The target is the endospore appendages core domain-containing protein from Schinkia azotoformans.

Target sequence: MSCGGKQNGGTHLPANQFCCPQHQIFVEDFCGSLVGSIPVTTPIWTAPTVNDYFQGTFTVTNNSDAALAIGANGTATTTVPPRSTVSISVNQPTSFNVILGPNQQADYCIRLYKRV

Starting binder, a 65-residue miniprotein: GYKKYKVTIKIKGKPIFIFIIDQPKDYEKPPTAKMKGDYVEIKYEDGSKIFIKEKPIEPPKIEEI

Folding the sequences together gives this model.
Amino acid sequence: MSCGGKQNGGTHLPANQFCCPQHQIFVEDFCGSLVGSIPVTTPIWTAPTVNDYFQGTFTVTNNSDAALAIGANGTATTTVPPRSTVSISVNQPTSFNVILGPNQQADYCIRLYKRV
Amino acid sequence: GYKKYKVTIKIKGKPIFIFIIDQPKDYEKPPTAKMKGDYVEIKYEDGSKIFIKEKPIEPPKIEEI
């Protein structure tokens, strides 16, 4: 019948219920770590096809004493300060990218959203 | 110039995880991709490393493209 979620004036409910059988969202997570010098031209992840994922979230924890950069789709313009965690959310990601200097270390998680 | 490599990692029940690696032509050794217990290590000649905390169902494949 109807999908979940109720609408009232001034009240917002999470729209987490996907009861419509024609389109479902699958969430896929990948985590790991980074060591190195890693240039922006070396992606941490690349999509198998351009339209596989409609959204992606990249979370990076900087385990170093100097700033590093993260981004998507061939660029890395978001700064992750020392000893800090930053997340970015990207529409239709095709790659996840970083800039790490020598001996910098980080942990990362990538969350990907696809429709089936 | 650069040489390009494609690393393919198959994980049960998940999409194929693919890296594209650009390596300067003057590097003598290709990058390596290895299963190490419950993770994959991608290692460059210069010591740079990318670790993926996933257990592949078979050894990672690396191929020049």
């Amino acid at each position: 019948m109807s999908c979940g979620g109720k609408q009232n004036g001034g009240t917002h409910l999470p729209a987490n219920q996907f009861c419509c059988p024609q389109h479902q969202i699958f969430v896929e997570d990948f985590c790991g770590s980074l060591v190195g010098s890693i240039p922006v031209t070396t992606p941490i992840w690349t999509a198998p096809t351009v339209n596989d994922y409609f959204q992606g979230t990249f979370t990076v924890t900087n385990n170093s004493d100097a700033a590093l950069a993260i981004g998507a789709n061939g660029t890395a313009t978001t700064t992750v300060p020392p000893r800090s965690t930053v997340s970015i959310s990207v529409n239709q990601p095709t790659s996840f990218n970083v800039i790490l200097g020598p001996n910098q270390q980080a942990d990362y998680c990538i969350r990907l959203y696809k429709r089936v | 110039g650069y040489k390009k490599y494609k690393v393919t990692i198959k994980i049960k029940g998940k999409p194929i995880f693919i890296f594209i690696i650009d390596q300067p032509k003057d590097y003598e050794k290709p990058p390596t991709a290895k299963m190490k217990g419950d993770y994959v290590e991608i290692k460059y000649e210069d010591g740079s490393k990318i670790f993926i905390k996933e257990k592949p169902i078979e050894p990672p494949k690396i191929e020049e493209i």

All structures and binding effects described here came from model predictions, and none was measured in an experiment.

## Round 1: Phe51→Met

Phe51→Met, in the binder's fifth strand, was predicted to be harmless, but no help. A flexible hydrophobic side chain replaced an aromatic ring, and the model could not place either version reliably on the target. The starting design remained the incumbent, the best design so far.

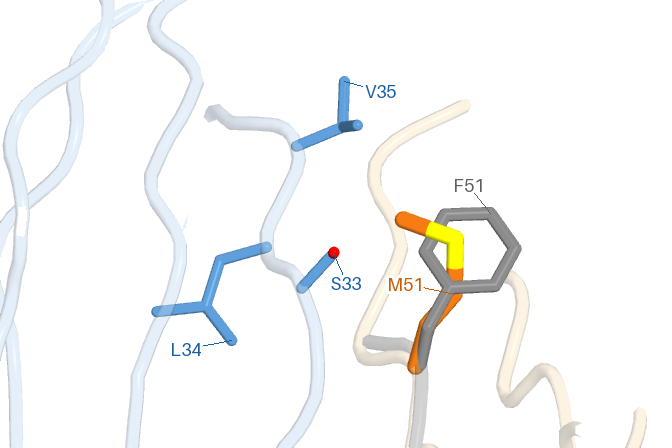
Phe51→Met near target Ser33, Leu34 and Val35, with the old side chain gray, the new one orange and target residues blue. Only one of the repeated predictions is pictured each time, with dashes for its possible hydrogen bonds; some don't hold up in repeat predictions, and the text doesn't count them.

## Round 2: Glu54→Ser

With Glu54→Ser, in a binder loop, computed binding went down. The mutation shortened the side chain and removed a negative charge, but with neither design convincingly docked, no contact could explain the decline.

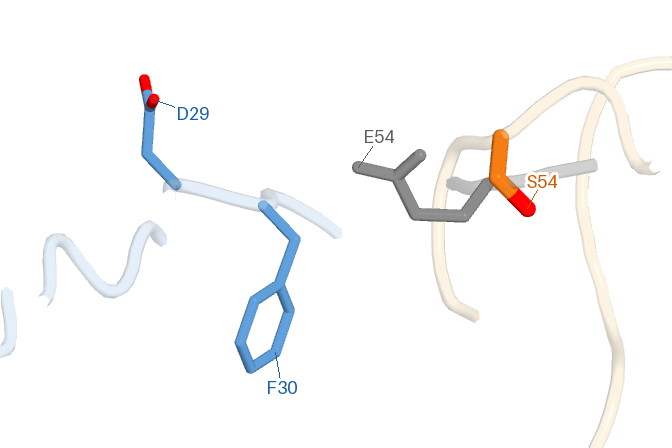
Glu54→Ser with target Asp29 and Phe30.

## Round 3: Asp22→Gln

Asp22→Gln was predicted to bind worse. It put a longer, neutral amide in the binder's second strand. The placement on the target stayed uncertain, leaving the cause unclear, and Asp22 was retained.

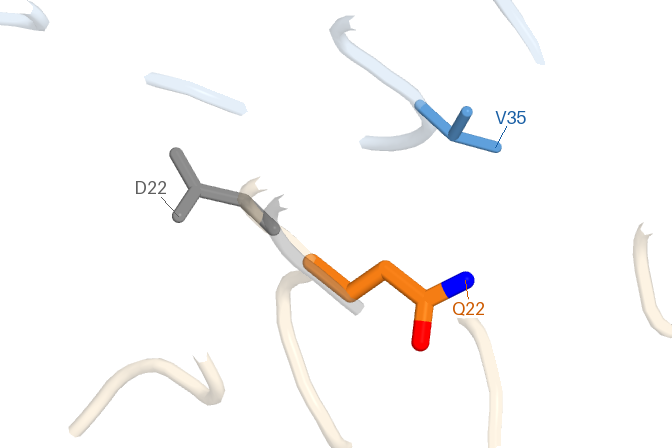
Asp22→Gln near target Val35, with the old binder overlaid on the new pose.

## Round 4: Glu54→Lys

Glu54→Lys left computed binding about where it was. Reversing the charge of this loop residue did not give the binder a defined place on the target, and the incumbent stood.

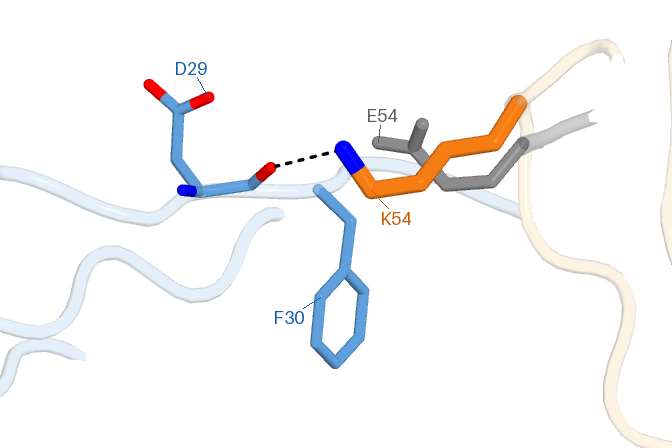
Glu54→Lys beside target Asp29 and Phe30.

## Round 5: Phe51→Tyr

The predicted effect of Phe51→Tyr was roughly neutral. Tyrosine kept the ring and added a hydroxyl, but the docking remained unresolved and the mutation was not adopted.

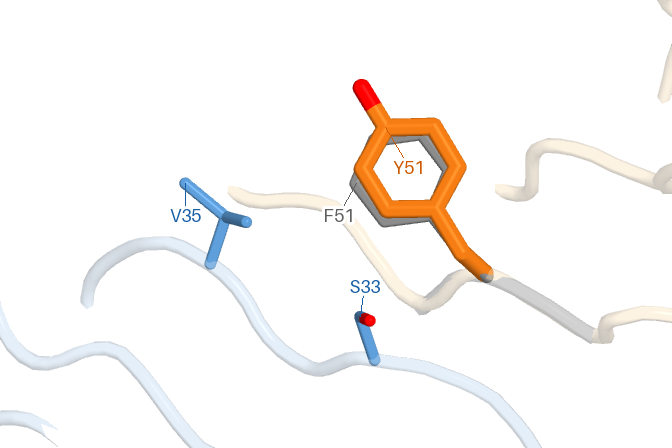
Phe51→Tyr with target Ser33 and Val35.

## Round 6: Phe51→Asp

Phe51→Asp was predicted to be harmful, and again there were no trustworthy contacts to compare. Since methionine and tyrosine had been tolerated, the position may prefer a sizeable, uncharged side chain. Aspartate is also a poor strand former.

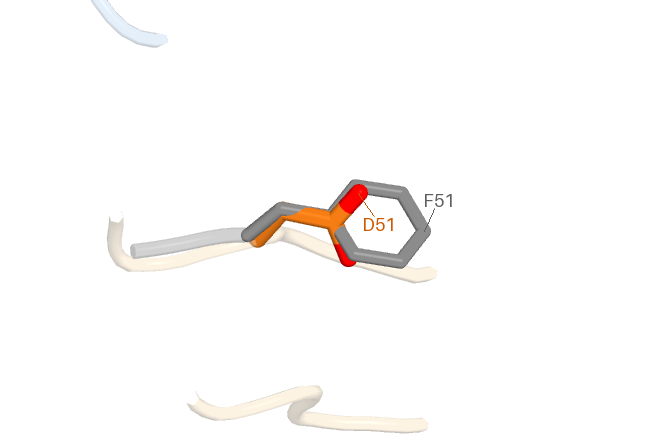
Phe51→Asp, with the old binder overlaid on the new pose and no target residue close enough to draw.

## Round 7: Ser48→Phe

With Ser48→Phe, in the fifth strand, the binder was predicted to bind far more tightly. For the first time it settled into a well-defined pose, with the new ring against target Gly36, Thr42, Ile44 and Val98.

This patch is largely nonpolar, and glycine, lacking a side chain, leaves room for a ring to lie close to the backbone. Phenylalanine probably supplied an anchor that the small, polar serine could not. This design became the incumbent.

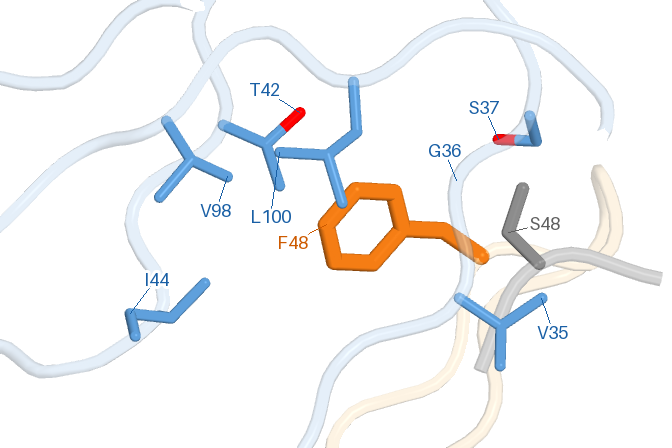
Ser48→Phe among target Val35, Gly36, Ser37, Thr42, Ile44, Val98 and Leu100.

## Round 8: Asp22→Glu

Computed binding fell steeply with Asp22→Glu. The incumbent's Asp22 rested against target Pro43, whereas the variant could no longer be docked with confidence. The charge was unchanged, so the extra methylene group may have spoiled a close fit.

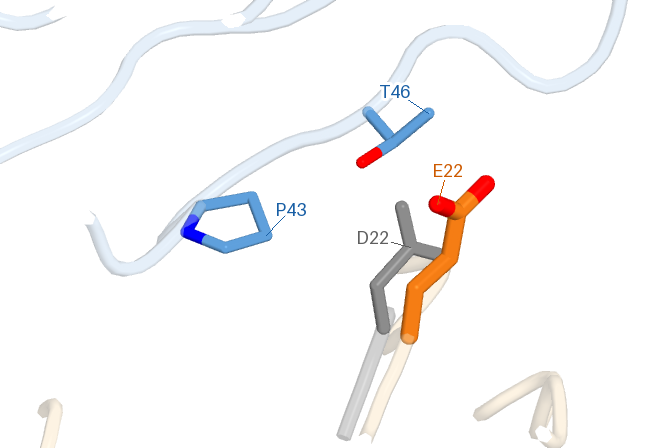
Asp22→Glu near target Pro43 and Thr46, with the variant overlaid on the earlier pose.

## Round 9: Lys49→Pro

Lys49→Pro was predicted to be very harmful. Binder Lys49 had touched target Val35 and hydrogen-bonded to it backbone to backbone, as paired strands do. Proline lacks an amide hydrogen and distorts strands, which plausibly explains why the defined pose disappeared.

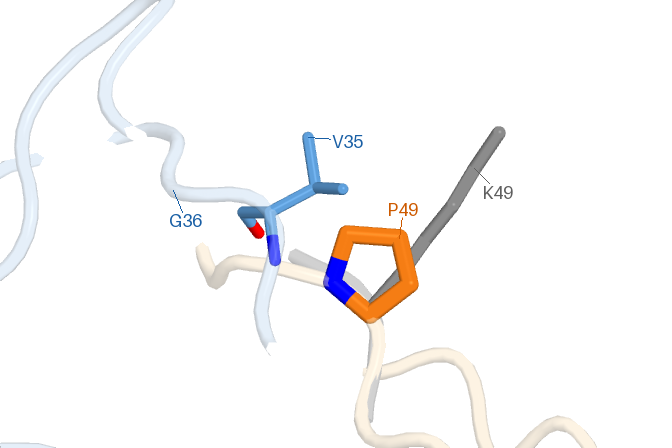
Lys49→Pro near target Val35 and Gly36, with the variant overlaid on the earlier pose.

## Round 10: Ile52→Leu

The Ile52→Leu variant was predicted to bind much more weakly. Ile52, in the binder's fifth strand, had leaned on target Phe30, and with leucine no reliable complex formed. The two residues are equally large and similarly hydrophobic, so shape probably mattered: isoleucine branches next to the backbone, which suits a strand.

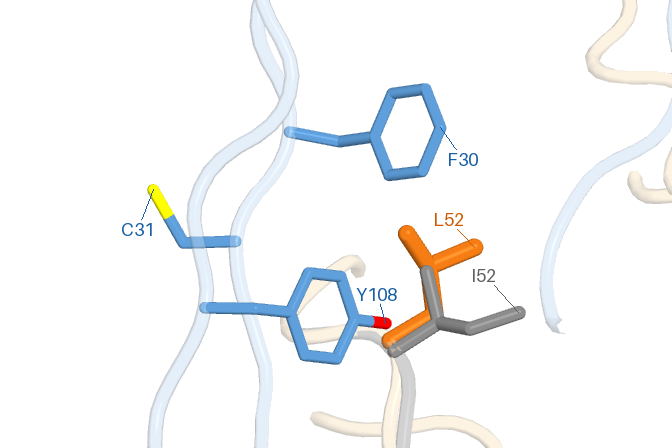
Ile52→Leu near target Phe30, Cys31 and Tyr108, with the variant overlaid on the earlier pose.

## Round 11: Lys49→Phe

Lys49→Phe had a strongly negative predicted effect, and the docking became uncertain. Unlike proline, phenylalanine could in principle have kept the backbone bond to target Val35, so the old contacts did not explain the loss. Both failures left open a role for lysine's charge or flexibility.

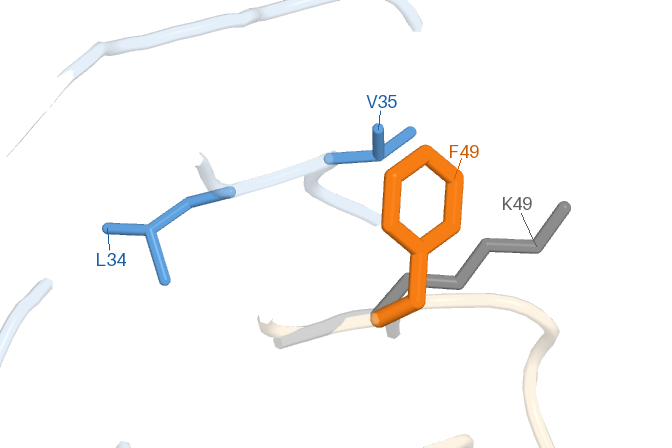
Lys49→Phe near target Leu34 and Val35, with the variant overlaid on the earlier pose.

## Round 12: Phe48→Leu

Phe48→Leu was predicted to bind far worse. Without the ring that had covered target Gly36, Thr42, Ile44 and Val98, the binder lost its settled position. Hydrophobicity alone seemed insufficient, as leucine offers a smaller surface with no flat face.

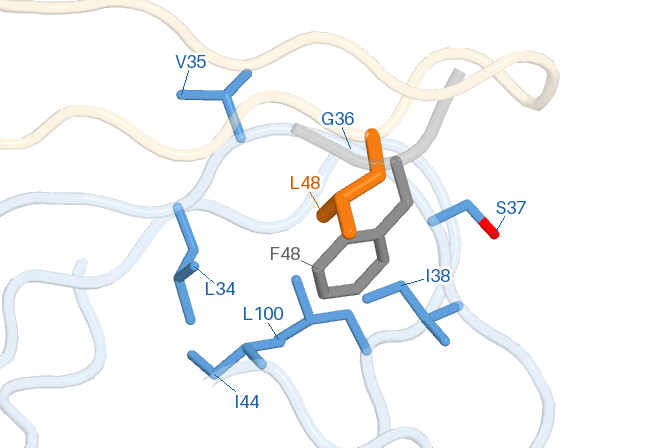
Phe48→Leu with target Leu34, Val35, Gly36, Ser37, Ile38, Ile44 and Leu100.

## Round 13: Ile50→Phe

Ile50→Phe sent computed binding sharply down. The new ring in the fifth strand touched the same target residues as isoleucine had, Leu34 and Ile44, but binder Asp46 lost its contact with target Ile38. The added bulk may have shifted the neighboring interface, though the contacts gave only a weak explanation for so large a drop.

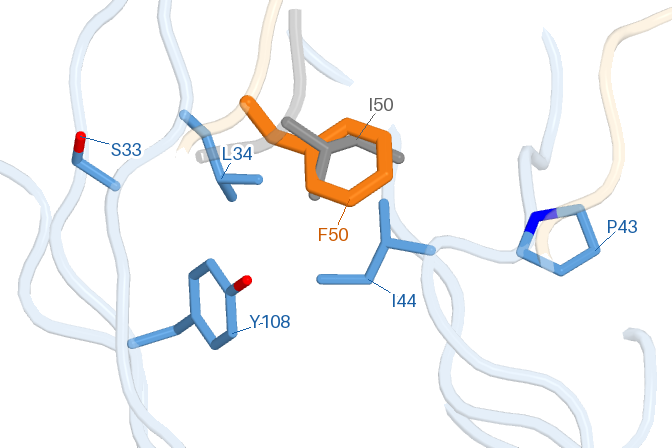
Ile50→Phe with target Ser33, Leu34, Pro43, Ile44 and Tyr108.

## Round 14: Glu54→Lys

Glu54→Lys, now made alongside Phe48, was predicted to bind much more tightly. Glutamate had only grazed target Asp29 and Phe30. Lysine hydrogen-bonded to the backbone of Asp29 and lay against Phe30. Its long hydrocarbon stem suits an aromatic neighbor, and its positive charge probably suits a stretch containing target Glu28 and Asp29.

The rest of the interface adjusted too. Binder Asp22 gained a backbone-to-backbone hydrogen bond with target Pro43, while binder Ile21 and Pro24 met target Ile44 and Ile38, respectively. In exchange, binder Tyr44 let go of target Thr42 and Pro43, and binder Asp46 lost its hydrogen bond to target Ser37.

The same mutation had made little difference in round 4, suggesting that it could help only once Phe48 held the binder in place. The design with both became the incumbent.

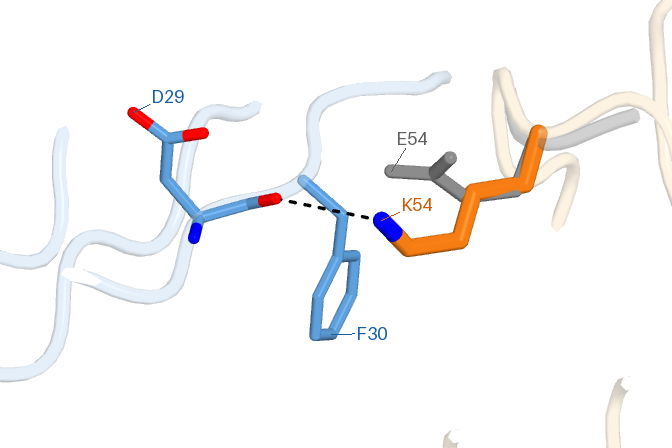
Glu54→Lys alongside target Asp29 and Phe30.

## Round 15: Gly47→Met

Gly47→Met was predicted to be severely harmful. Binder Gly47, just before the Phe48 anchor, had only brushed target Val35, yet replacing it left no dependable pose. Glycine may have been needed for a backbone shape that other residues adopt poorly, or simply for leaving space.

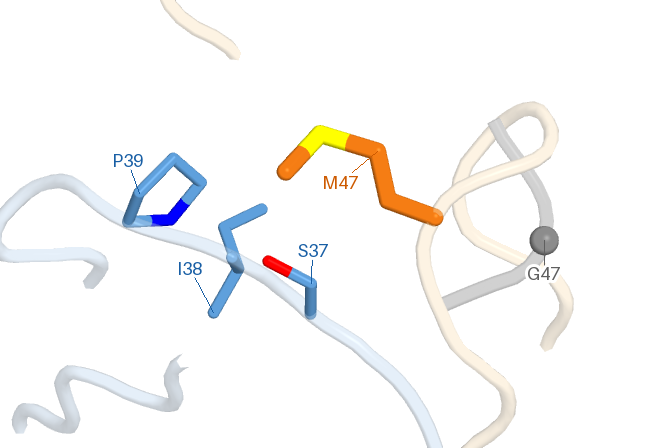
Gly47→Met near target Ser37, Ile38 and Pro39, with the variant overlaid on the earlier pose.

## Round 16: Asp46→Ser

Asp46→Ser was predicted to bind about as well as the incumbent. The aspartate in this binder loop had no consistent partner on the target, and serine made only glancing contact with Ser37 and Ile38. Binder Phe17, Tyr27 and Tyr44 picked up contacts with target Glu28, Ile38 and Thr42, respectively, without a net predicted benefit. Asp46 stayed.

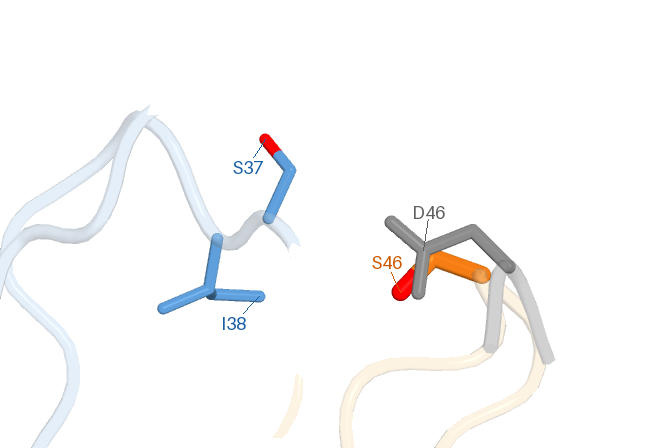
Asp46→Ser with target Ser37 and Ile38.

## Round 17: Asp22→Val

With Asp22→Val, computed binding dropped a long way. Binder Asp22 had both touched target Pro43 and bonded to its backbone, while the valine variant had no clear docking position. Valine normally suits strands, but with glutamine and glutamate also disfavored, the position seemed to need aspartate's particular combination of shortness and polarity.

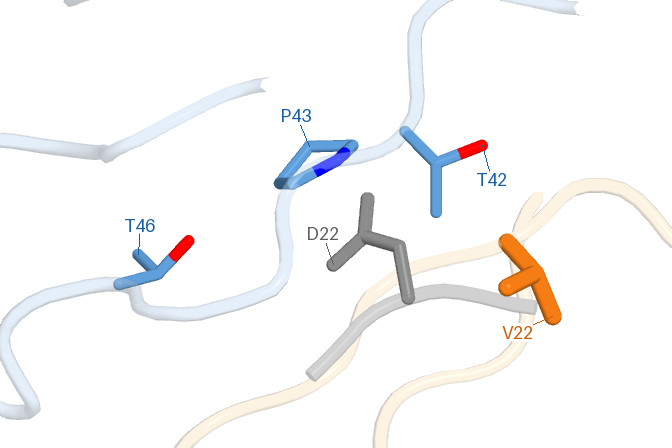
Asp22→Val near target Thr42, Pro43 and Thr46, with the variant overlaid on the earlier pose.

## Round 18: Phe48→Met

The predicted effect of Phe48→Met was heavily negative. In this incumbent the ring spanned target Leu34, Gly36, Ser37, Ile38 and Ile44, whereas methionine reached only Thr42. The contacts of binder Ile21 and Pro24 that had appeared in round 14 vanished, as did the Asp22 backbone bond.

Binder Ile20 gained a contact with target Pro48, and binder Tyr44 returned to target Thr42 and Pro43, but these did not compensate. As with leucine, a nonaromatic side chain apparently could not fill the site.

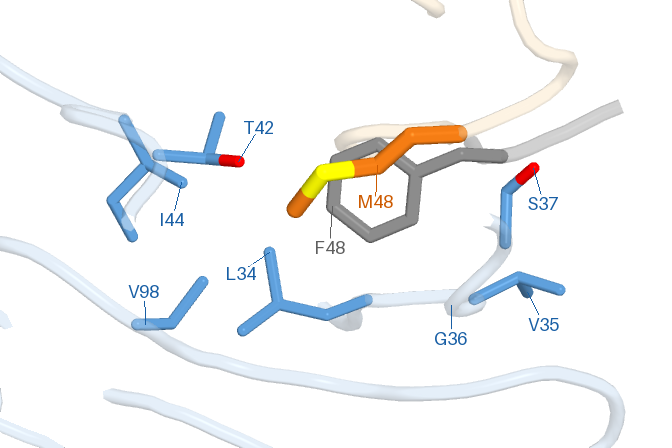
Phe48→Met among target Leu34, Val35, Gly36, Ser37, Thr42, Ile44 and Val98.

## Round 19: Ile52→Arg

Ile52→Arg was predicted to bind much worse, and the model could no longer position the binder reliably. A long, charged side chain had replaced the compact one against target Phe30. Together with the leucine result, this suggested a need for isoleucine's specific shape.

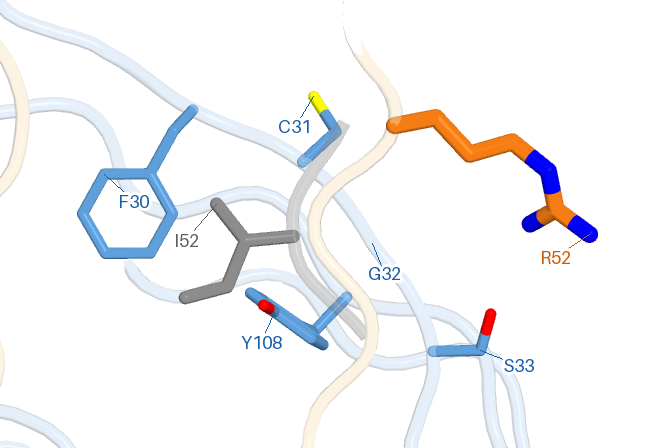
Ile52→Arg near target Phe30, Cys31, Gly32, Ser33 and Tyr108, with the variant overlaid on the earlier pose.

## What the predictions favor

The best design overall came from round 14 and carried Ser48→Phe and Glu54→Lys. It had a confidently modelled interface and was predicted to bind far better than the starting design.

Final sequence: GYKKYKVTIKIKGKPIFIFIIDQPKDYEKPPTAKMKGDYVEIKYEDGFKIFIKKKPIEPPKIEEI

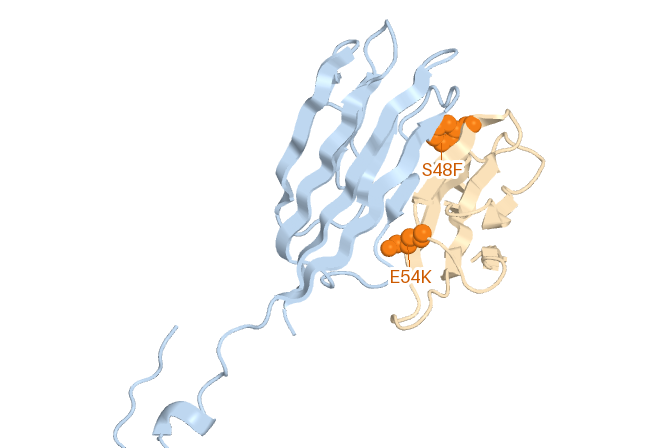
The final complex, with the target pale blue, the binder pale orange and the side chains that differ from the start as orange spheres.

The predictions favor a binder that pairs its strands with the target's. In the final model, binder Lys49, Phe51 and Lys53 made backbone hydrogen bonds to target Val35, Ser33 and Cys31, respectively. Binder Ile20 and Asp22 did the same with target Thr46 and Pro43. Hydrophobic side chains filled in around them, with binder Phe17 on target Phe30, Phe19 on Trp45 and Ile21 on Ile44.

The clearest preferences are for an aromatic anchor at binder position 48, over the target patch around Gly36 and Ile44, and, with that in place, a long, positive side chain at 54 near target Asp29 and Phe30. Compact, branched isoleucines are favored at 50, against target Leu34, Ile44 and Tyr108, and at 52, against Phe30. Asp22, Gly47 and Lys49 are best preserved. Position 46 accepted serine, and 51 accepted methionine or tyrosine, though only in a binder that had yet to find its pose.

The predictions argue against proline in the pairing strand, a ring at 49 or 50, a bulky side chain at 47, aspartate at 51 and a nonaromatic residue at 48. Even conservative swaps, such as Asp22→Glu and Ile52→Leu, carried a large predicted cost against this target.